# Changes to a nanobody against a VapC family toxin

The target was a type II toxin-antitoxin system VapC family toxin from an Acidimicrobiaceae bacterium.

Target sequence: MKFVDTSWWVAWALPDDARHNDALAMSARLGDGERLLTTSLVVGETWTFLRYRDGHRTAVGFLDEVEDFGSVGKLTVHAVTTEEQPRVWRWLRRHNERPYSSVDATSFEVMRARRLREALTFVLRV

Starting nanobody, numbered sequentially along the chain: EVQLVESGGGLVQAGGSLRLFCAASGFTLSKDIMAWLRQAPGKRREWVALITSGENTAYADSVKDRFTISRDNAKNTVSLQMNSLKPEDTAIYFCARLRLTYYDLWGQGTQVTVSS

Co-folded model of the target and the binder:
Amino acid sequence: MKFVDTSWWVAWALPDDARHNDALAMSARLGDGERLLTTSLVVGETWTFLRYRDGHRTAVGFLDEVEDFGSVGKLTVHAVTTEEQPRVWRWLRRHNERPYSSVDATSFEVMRARRLREALTFVLRV
Amino acid sequence: EVQLVESGGGLVQAGGSLRLFCAASGFTLSKDIMAWLRQAPGKRREWVALITSGENTAYADSVKDRFTISRDNAKNTVSLQMNSLKPEDTAIYFCARLRLTYYDLWGQGTQVTVSS
Repeated sequence: MKFVDTSWWVAWALPDDARHNDALAMSARLGDGERLLTTSLVVGETWTFLRYRDGHRTAVGFLDEVEDFGSVGKLTVHAVTTEEQPRVWRWLRRHNERPYSSVDATSFEVMRARRLREALTFVLRV
Repeated sequence: EVQLVESGGGLVQAGGSLRLFCAASGFTLSKDIMAWLRQAPGKRREWVALITSGENTAYADSVKDRFTISRDNAKNTVSLQMNSLKPEDTAIYFCARLRLTYYDLWGQGTQVTVSS
């Protein structure tokens, strides 16, 4: 199981993104049994980016794909819980080495809790 | 009724060329991401190349600059031109349809054997 962040979703969804072909190659290399995990916050962040960068049709198409992959059991969208939020906020208060978003911090907490070390992403970690 | 059928496999000497074909029936492949994969004996299946509906292509590092994927929408086919073949390219080659990160439709495969 691999985590998927906003950077990968955007590259995959936009054919004119400079990373689009790399995102496709990443998806093609995954085995048939590989499942993906993302969060409700990542989905929301991706929607907002696509809606403002390209338009409503592209943003709706992204949601349709998320729902389709969820329906076939290939993608899980983790709903961030009230129990997770205090840990995320505590992490954000302690970490100032980079301008982390709340979405990034939530993604790190979800990955940590599930012991996931692999992600589809174009963002370099520190 | 929806199916993919590969053809064009065979025996070829190292340094030679082959062209594989994948014919789709029951759907129009021009709107899909189509891929070639291969499986060598005793090895895991690996991705080789893909082509999008917008004609974007991508290749595995091991075949880059030697293999070319293309689409003929009038014939509803995808092809793979394989040049400078090596013994390591010996495998069963499969045509498949890619959905995000999984393949939902597969051909039966065609054998390619590259002799040294």

All structures and binding effects described here come from computation rather than measurement.

## Design 1: T52S

T52S, in the binder's CDR2, increased predicted affinity. Serine only grazed target L24, as threonine had, so its own contacts did not explain the gain. Nearby, binder N56 came against target H20, and the backbone of binder T57 formed a hydrogen bond with target N21. Removing a methyl group may have let the loop settle against this helix. The change was carried forward.

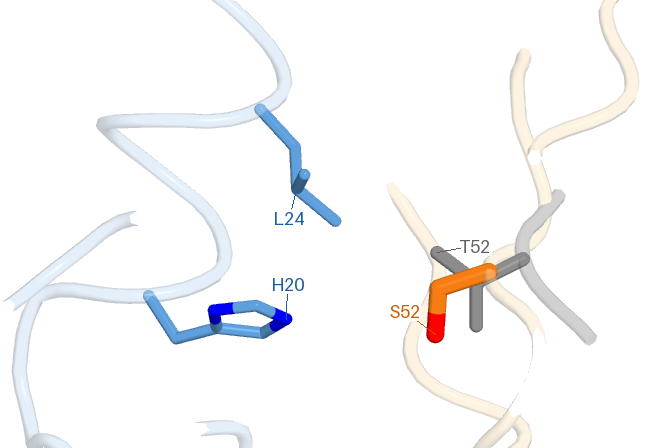
T52S near target H20 and L24, with the old side chain in gray, the new one in orange and target residues in blue. In every panel, a dashed line is a polar contact in that particular model; only those that persist from model to model count as bonds in the text.

## Design 2: L98Y

With L98Y in CDR3, the design ranked far worse than the best design so far. Leucine had rested against target A28. Tyrosine kept that contact and added hydrogen bonds to target S27 and A28, while binder D61 gained a salt bridge with target R29. However, binder T101 lost its contact with S27. The ring may have fitted awkwardly against the helix, at a cost the polar contacts could not repay. Leucine stayed.

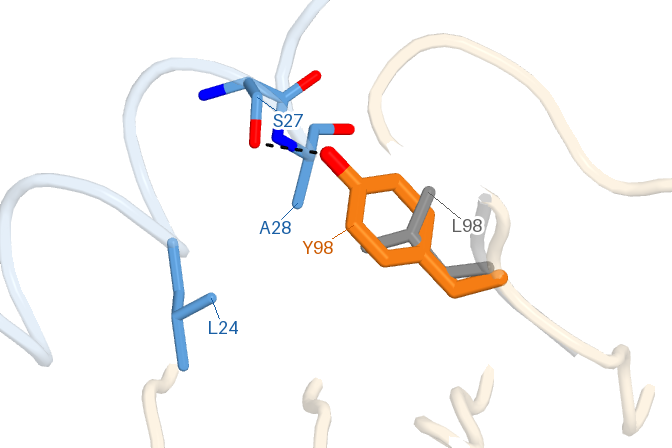
L98Y beside target L24, S27 and A28.

## Design 3: I33P, S52R, L100M, Y102N

Together, I33P in CDR1, S52R in CDR2, and L100M and Y102N in CDR3 were predicted to destabilize the complex greatly. Proline gave up a faint contact with target L24, while arginine reached target H20, L24 and the W12 backbone. Methionine retained most of leucine's hydrophobic neighbors but lost target L36. Asparagine kept only target K74, where tyrosine had also covered D32, F69 and V72. Thinner CDR3 packing was a plausible cause, though no change was isolated, and none was kept.

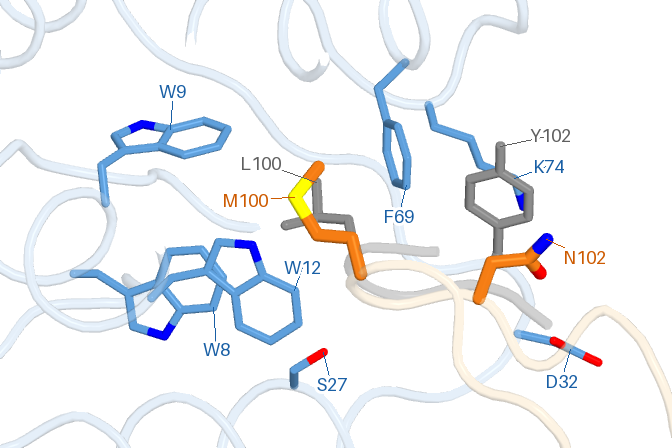
L100M and Y102N among target W8, W9, W12, S27, D32, F69 and K74.

## Design 4: S52D

S52D left predicted affinity essentially unchanged. Aspartate lay more fully against target L24 than serine had and hydrogen-bonded to target H20, and binder A58 met target A25. The cost of stripping water from a carboxylate may have offset these additions. The best design so far kept serine.

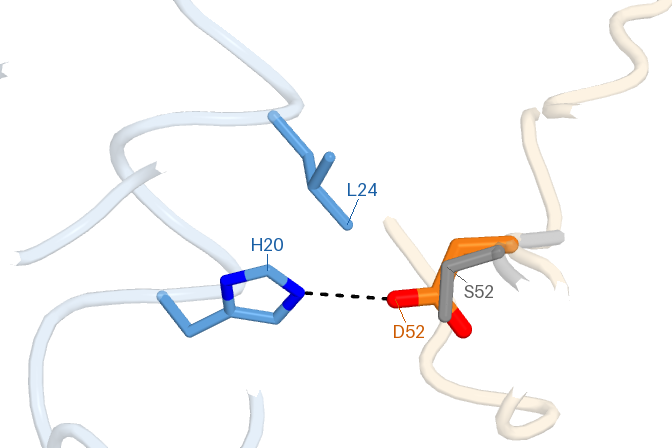
S52D with target H20 and L24.

## Design 5: T57H, R99Y

The pair T57H in CDR2 and R99Y in CDR3 was predicted to stabilize the complex. Binder residue 57 bonded to target N21 through its backbone both before and after. At 99, arginine had touched target F69, whereas tyrosine covered both F69 and V72, although binder L100 lost contact with target W9. An aromatic ring suits such a hydrophobic patch, making R99Y the likelier contributor, but it was not tested alone. Both changes entered the best design so far.

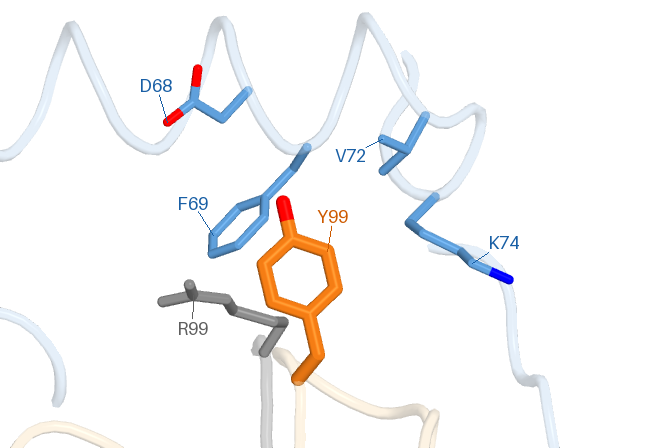
R99Y beside target D68, F69, V72 and K74.

## Design 6: Y59G, Y103L

Combining Y59G in CDR2 with Y103L in CDR3 sharply decreased predicted affinity, and no reliable binding geometry emerged. Binder Y59 had only brushed target R29, but Y103 had lain against target A28 and G31 and hydrogen-bonded to the A28 backbone. A leucine side chain cannot make that bond, and glycine may have loosened CDR2. Both changes were dropped.

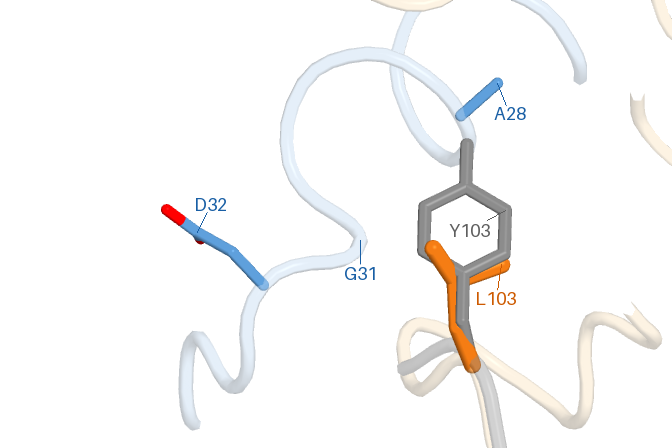
Y103L, superimposed on the earlier design's pose, with target A28, G31 and D32.

## Design 7: N56S, L100W

The design carrying N56S in CDR2 and L100W ranked much worse. Serine traded asparagine's packing against target H20 and N21 for a hydrogen bond to N21. Leucine had sat among target W8, W12, L36 and F69. Tryptophan lost L36 and F69, reached W9, A13 and F62, and hydrogen-bonded to E65, while binder Y102 lost target K74. The larger ring may have repositioned CDR3 unfavorably, though N56S could share the blame. Neither was retained.

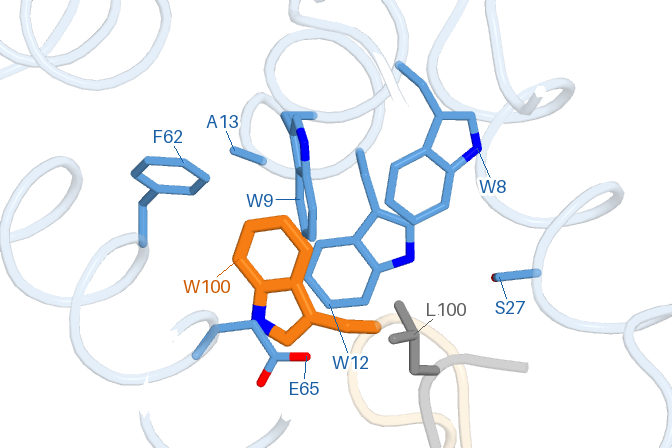
L100W among target W8, W9, W12, A13, S27, F62 and E65.

## Design 8: S52V, L100S

S52V with L100S was predicted to be strongly destabilizing, and the binder could not be placed with confidence. Valine restored a branched side chain at 52, where serine had only skimmed target L24. A small, polar serine at 100 would probably leave the hydrophobic pocket of target W8, W12, L36 and F69 unfilled. The pair was discarded.

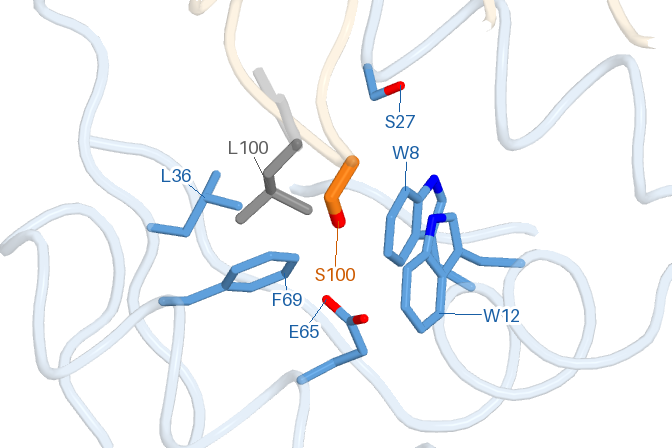
L100S with target W8, W12, S27, L36, E65 and F69.

## Design 9: L98F, Y103L

Predicted affinity fell steeply with L98F and Y103L, leaving no dependable model of the complex. Binder L98 had contacted target S27 and A28, and Y103 had contacted A28 and G31, so both changes affected the same end of the target helix. One added a ring, while the other removed a ring and its hydrogen-bonding hydroxyl. Either could have upset the fit, and neither was kept.

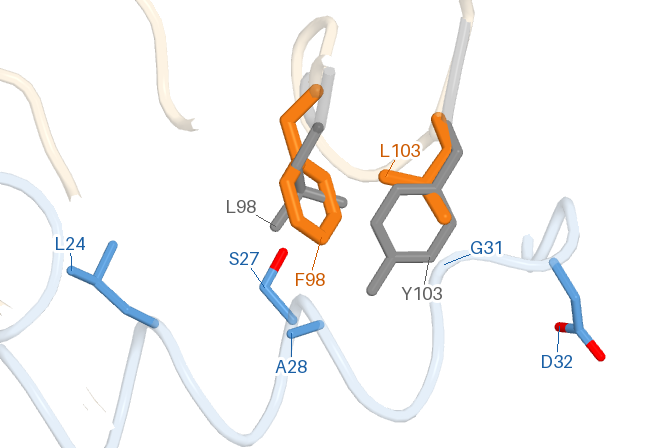
L98F and Y103L, overlaid on the earlier design's pose, near target L24, S27, A28, G31 and D32.

## Design 10: L100I, Y103D

L100I plus Y103D ranked far below the best design so far, with the binder's position uncertain. Isoleucine is as hydrophobic as leucine but branches closer to the backbone, which might alter its fit between target W8 and L36. Aspartate lacks the ring that binder Y103 had set against target A28 and G31. The pair was dropped without showing whether isoleucine alone would be tolerated.

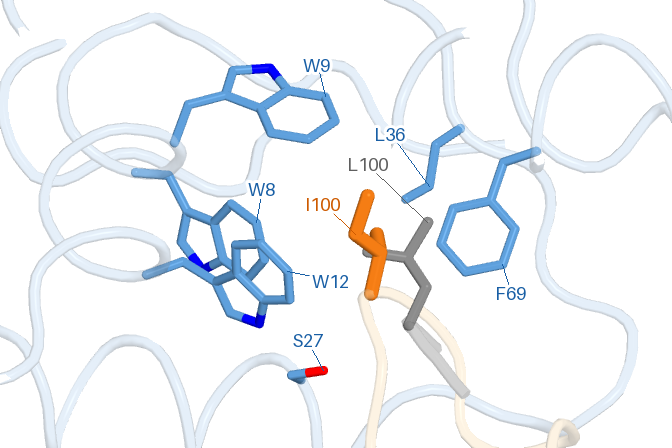
L100I among target W8, W9, W12, S27, L36 and F69.

## Design 11: Y59D, L98W

For Y59D with L98W, the prediction was a large loss of stability and no trustworthy arrangement of the two chains. Aspartate might in principle pair with target R29, which binder Y59 had grazed, but there was no evidence that it did. Tryptophan may have been too bulky for leucine's place against target S27 and A28. Both were set aside.

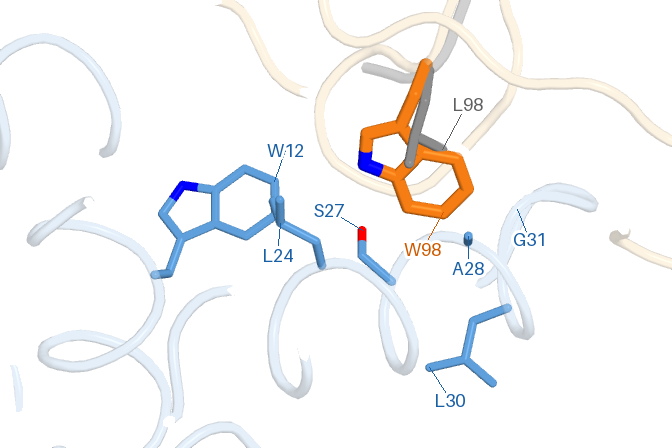
L98W, placed on the earlier design's pose, with target W12, L24, S27, A28, L30 and G31.

## Design 12: N56S, H57T, L98R, Y99R

N56S, H57T, L98R and Y99R together greatly decreased predicted affinity. In CDR2, serine hydrogen-bonded to target N21 but lost H20, and residue 57 lost its backbone bond to N21. Binder R98 bonded to the target S27 backbone, while R99 only skimmed S27 and F69, giving up tyrosine's cover of F69 and V72. Binder Y103 also lost its hold on target A28, and T101 its contact with S27. The arginines may have unsettled CDR3 despite a few new contacts elsewhere. Nothing was carried forward.

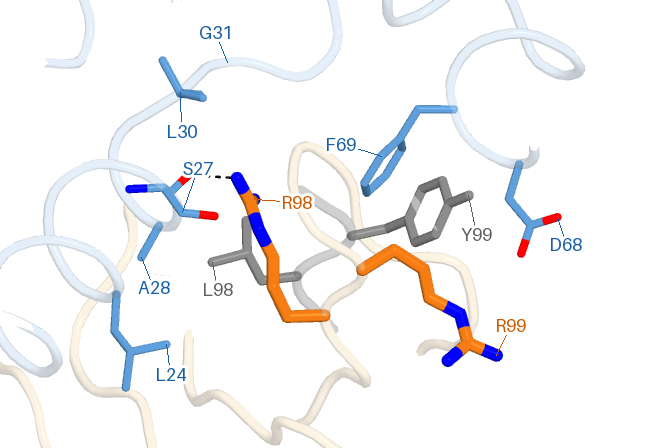
L98R and Y99R with target L24, S27, A28, L30, G31, D68 and F69.

## Design 13: H57N, L98I, L100K, Y102S

The set H57N, L98I, L100K and Y102S ranked much worse and gave no credible docked structure. Lysine brought a charge to the position that had filled the target's hydrophobic pocket, an obvious suspect. Yet serine also removed the ring lying against target D32, G33 and K74, isoleucine reshaped the side chain facing A28, and asparagine replaced the residue bonded to N21. The effects could not be separated, and the set was rejected.

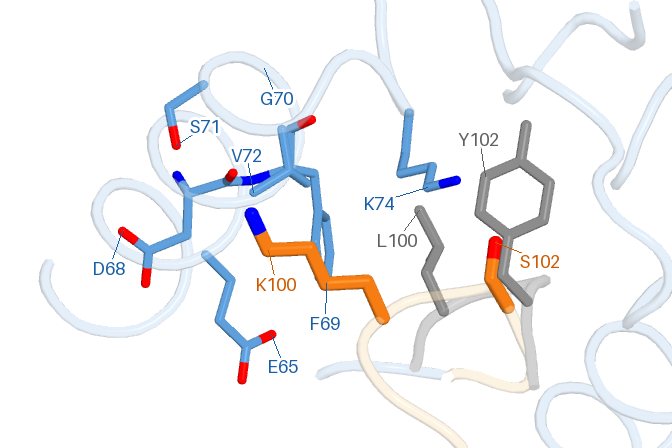
L100K and Y102S, superimposed on the earlier design's pose, near target E65, D68, F69, V72 and K74.

## Design 14: G54A, H57T, A58V, Y102D

Predicted affinity increased with G54A, H57T and A58V in CDR2 and Y102D in CDR3. Alanine reached target P15, where glycine had made no lasting contact, and valine rested against target N21 and L24, where alanine had only brushed the helix. Restoring threonine at 57 lost the backbone bond to N21, but binder N56 now hydrogen-bonded to that residue.

Aspartate at 102 gave up tyrosine's contact with target D32, stayed against G33 and K74, and formed a salt bridge with K74. Binder L100 regained target W9, although T101 lost L36. Closer CDR2 packing and the complementary charge could both have helped, but neither was isolated. This became the best design so far.

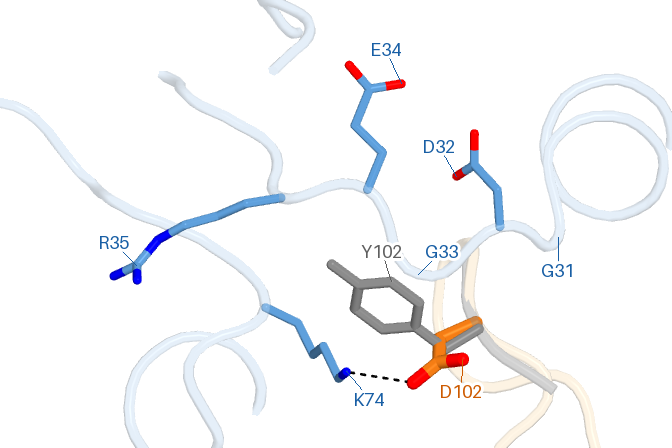
Y102D beside the target's G31 to R35 stretch and K74.

## Design 15: I33L, S52V, L100D, D102V

I33L, S52V, L100D and D102V were jointly predicted to destabilize the complex severely. The binder shifted, and CDR2 lost contacts with target P15 and H20. Residue 33 lost its light touch on the target, though V52 met target L24. Aspartate at 100 kept only F69 of leucine's target partners and lay near the like charge of E65, while valine at 102 could not preserve the K74 salt bridge. The CDR3 changes seemed the likeliest causes, and all four were dropped.

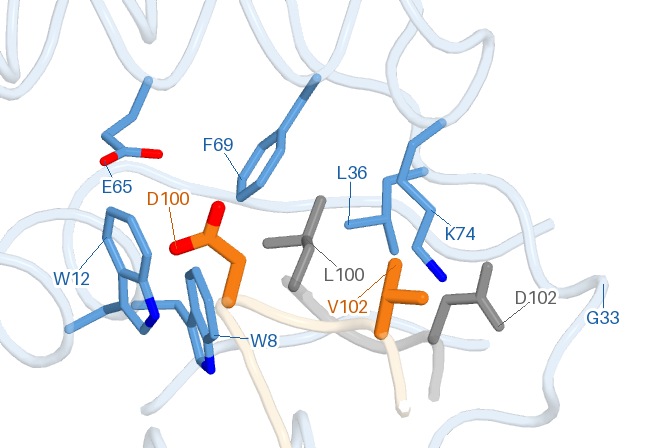
L100D and D102V with target W8, W12, G33, L36, E65, F69 and K74.

## Design 16: Y103D

Y103D alone ranked far worse, and the binder had no well-defined placement. Aspartate could replace neither tyrosine's broad contact with target A28 and G31 nor its hydrogen-bond donor for the A28 backbone. This single change suggested that Y103D could by itself account for the outcome of design 10. Tyrosine remained.

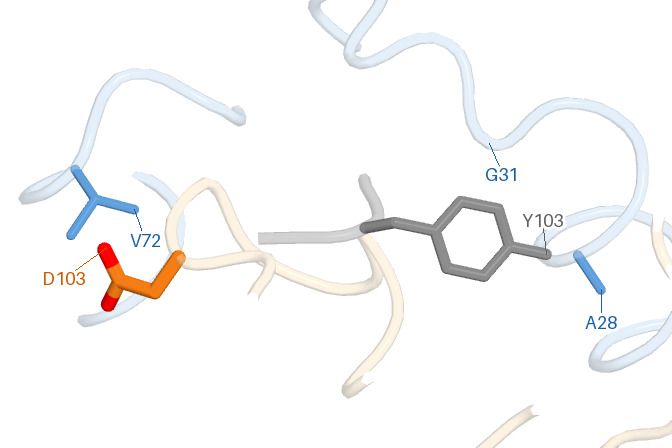
Y103D, overlaid on the earlier design's pose, near target A28, G31 and V72.

## Design 17: L98Y, L100H

A large drop in predicted affinity followed L98Y with L100H, and the modelled complex was unreliable. Tyrosine at 98, facing target S27 and A28, had already been costly alone. Histidine added a polar ring where leucine had nestled among target W8, W9, L36 and F69, but its share of the loss was unknown. Both leucines were retained.

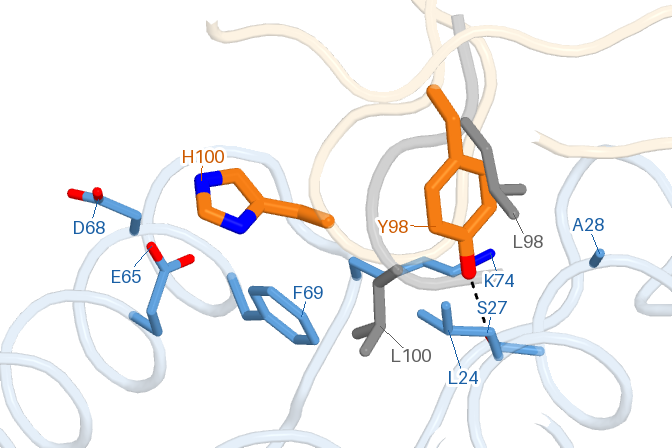
L100H and L98Y with target L24, S27, A28, E65, D68, F69 and K74.

## Design 18: Y103R

Y103R was predicted to destabilize the complex substantially. Arginine preserved the hydrogen bond to the target A28 backbone, added one to L30 and formed a salt bridge with D32. However, tyrosine's packing against A28 and G31 disappeared, binder L98 lost target S27 and A28, and framework W47 lost target A25. Binder D102 also came near the like charge of target D32. The ring's packing therefore appeared to matter more than extra polar bonds, and the change was not kept.

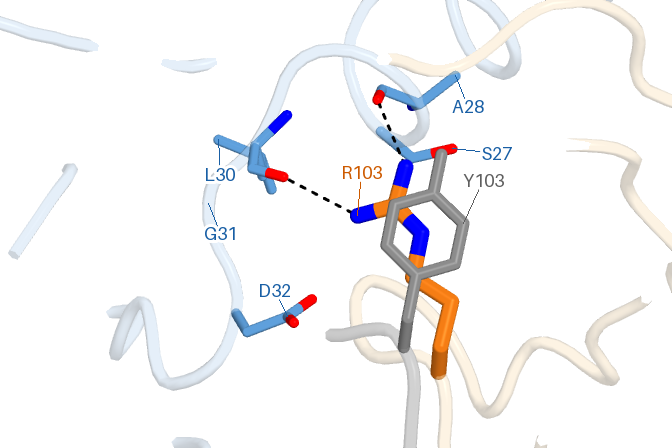
Y103R beside target S27, A28, L30, G31 and D32.

## What the predictions favor for this target

Design 14 was the best overall, ranking far better than the start, with a confidently predicted interface. It carried T52S, G54A, A58V, R99Y and Y102D.

Final sequence: EVQLVESGGGLVQAGGSLRLFCAASGFTLSKDIMAWLRQAPGKRREWVALISSAENTVYADSVKDRFTISRDNAKNTVSLQMNSLKPEDTAIYFCARLYLTDYDLWGQGTQVTVSS

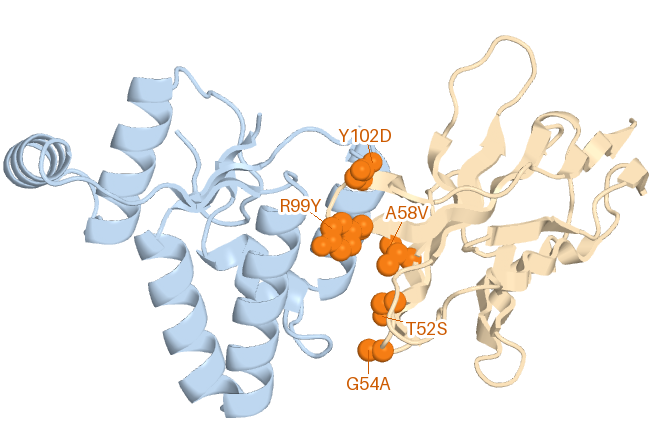
The final complex, with the target in pale blue, the binder in pale orange and side chains that differ from the start as orange spheres.

The predictions favored a mainly hydrophobic CDR3. Binder L100 filled the pocket of target W8, W9, L36 and F69, with its backbone bonded to S27. Every design replacing it fared far worse, though always alongside other changes. Binder L98 and Y103 held the helix end around target A28, and single changes supported keeping leucine at 98 and tyrosine at 103. Binder T101 made backbone hydrogen bonds with the target's G31 to G33 loop. The best design also had an aromatic residue at 99, over target F69 and V72, and an acidic one at 102, facing K74.

In CDR2, the favored residues were modest in size: serine or aspartate at 52, alanine at 54 against target P15, asparagine at 56 by H20 and N21, and valine at 58 against N21 and L24. Binder L50 and framework W47 covered the same target helix from L24 to R29.

The predictions argued against bulky rings at 98, charged residues at 103 and, less directly, polar or oversized side chains at 100. Above all, they disfavored gaining hydrogen bonds or salt bridges at the expense of the close packing around target A28 and the hydrophobic pocket.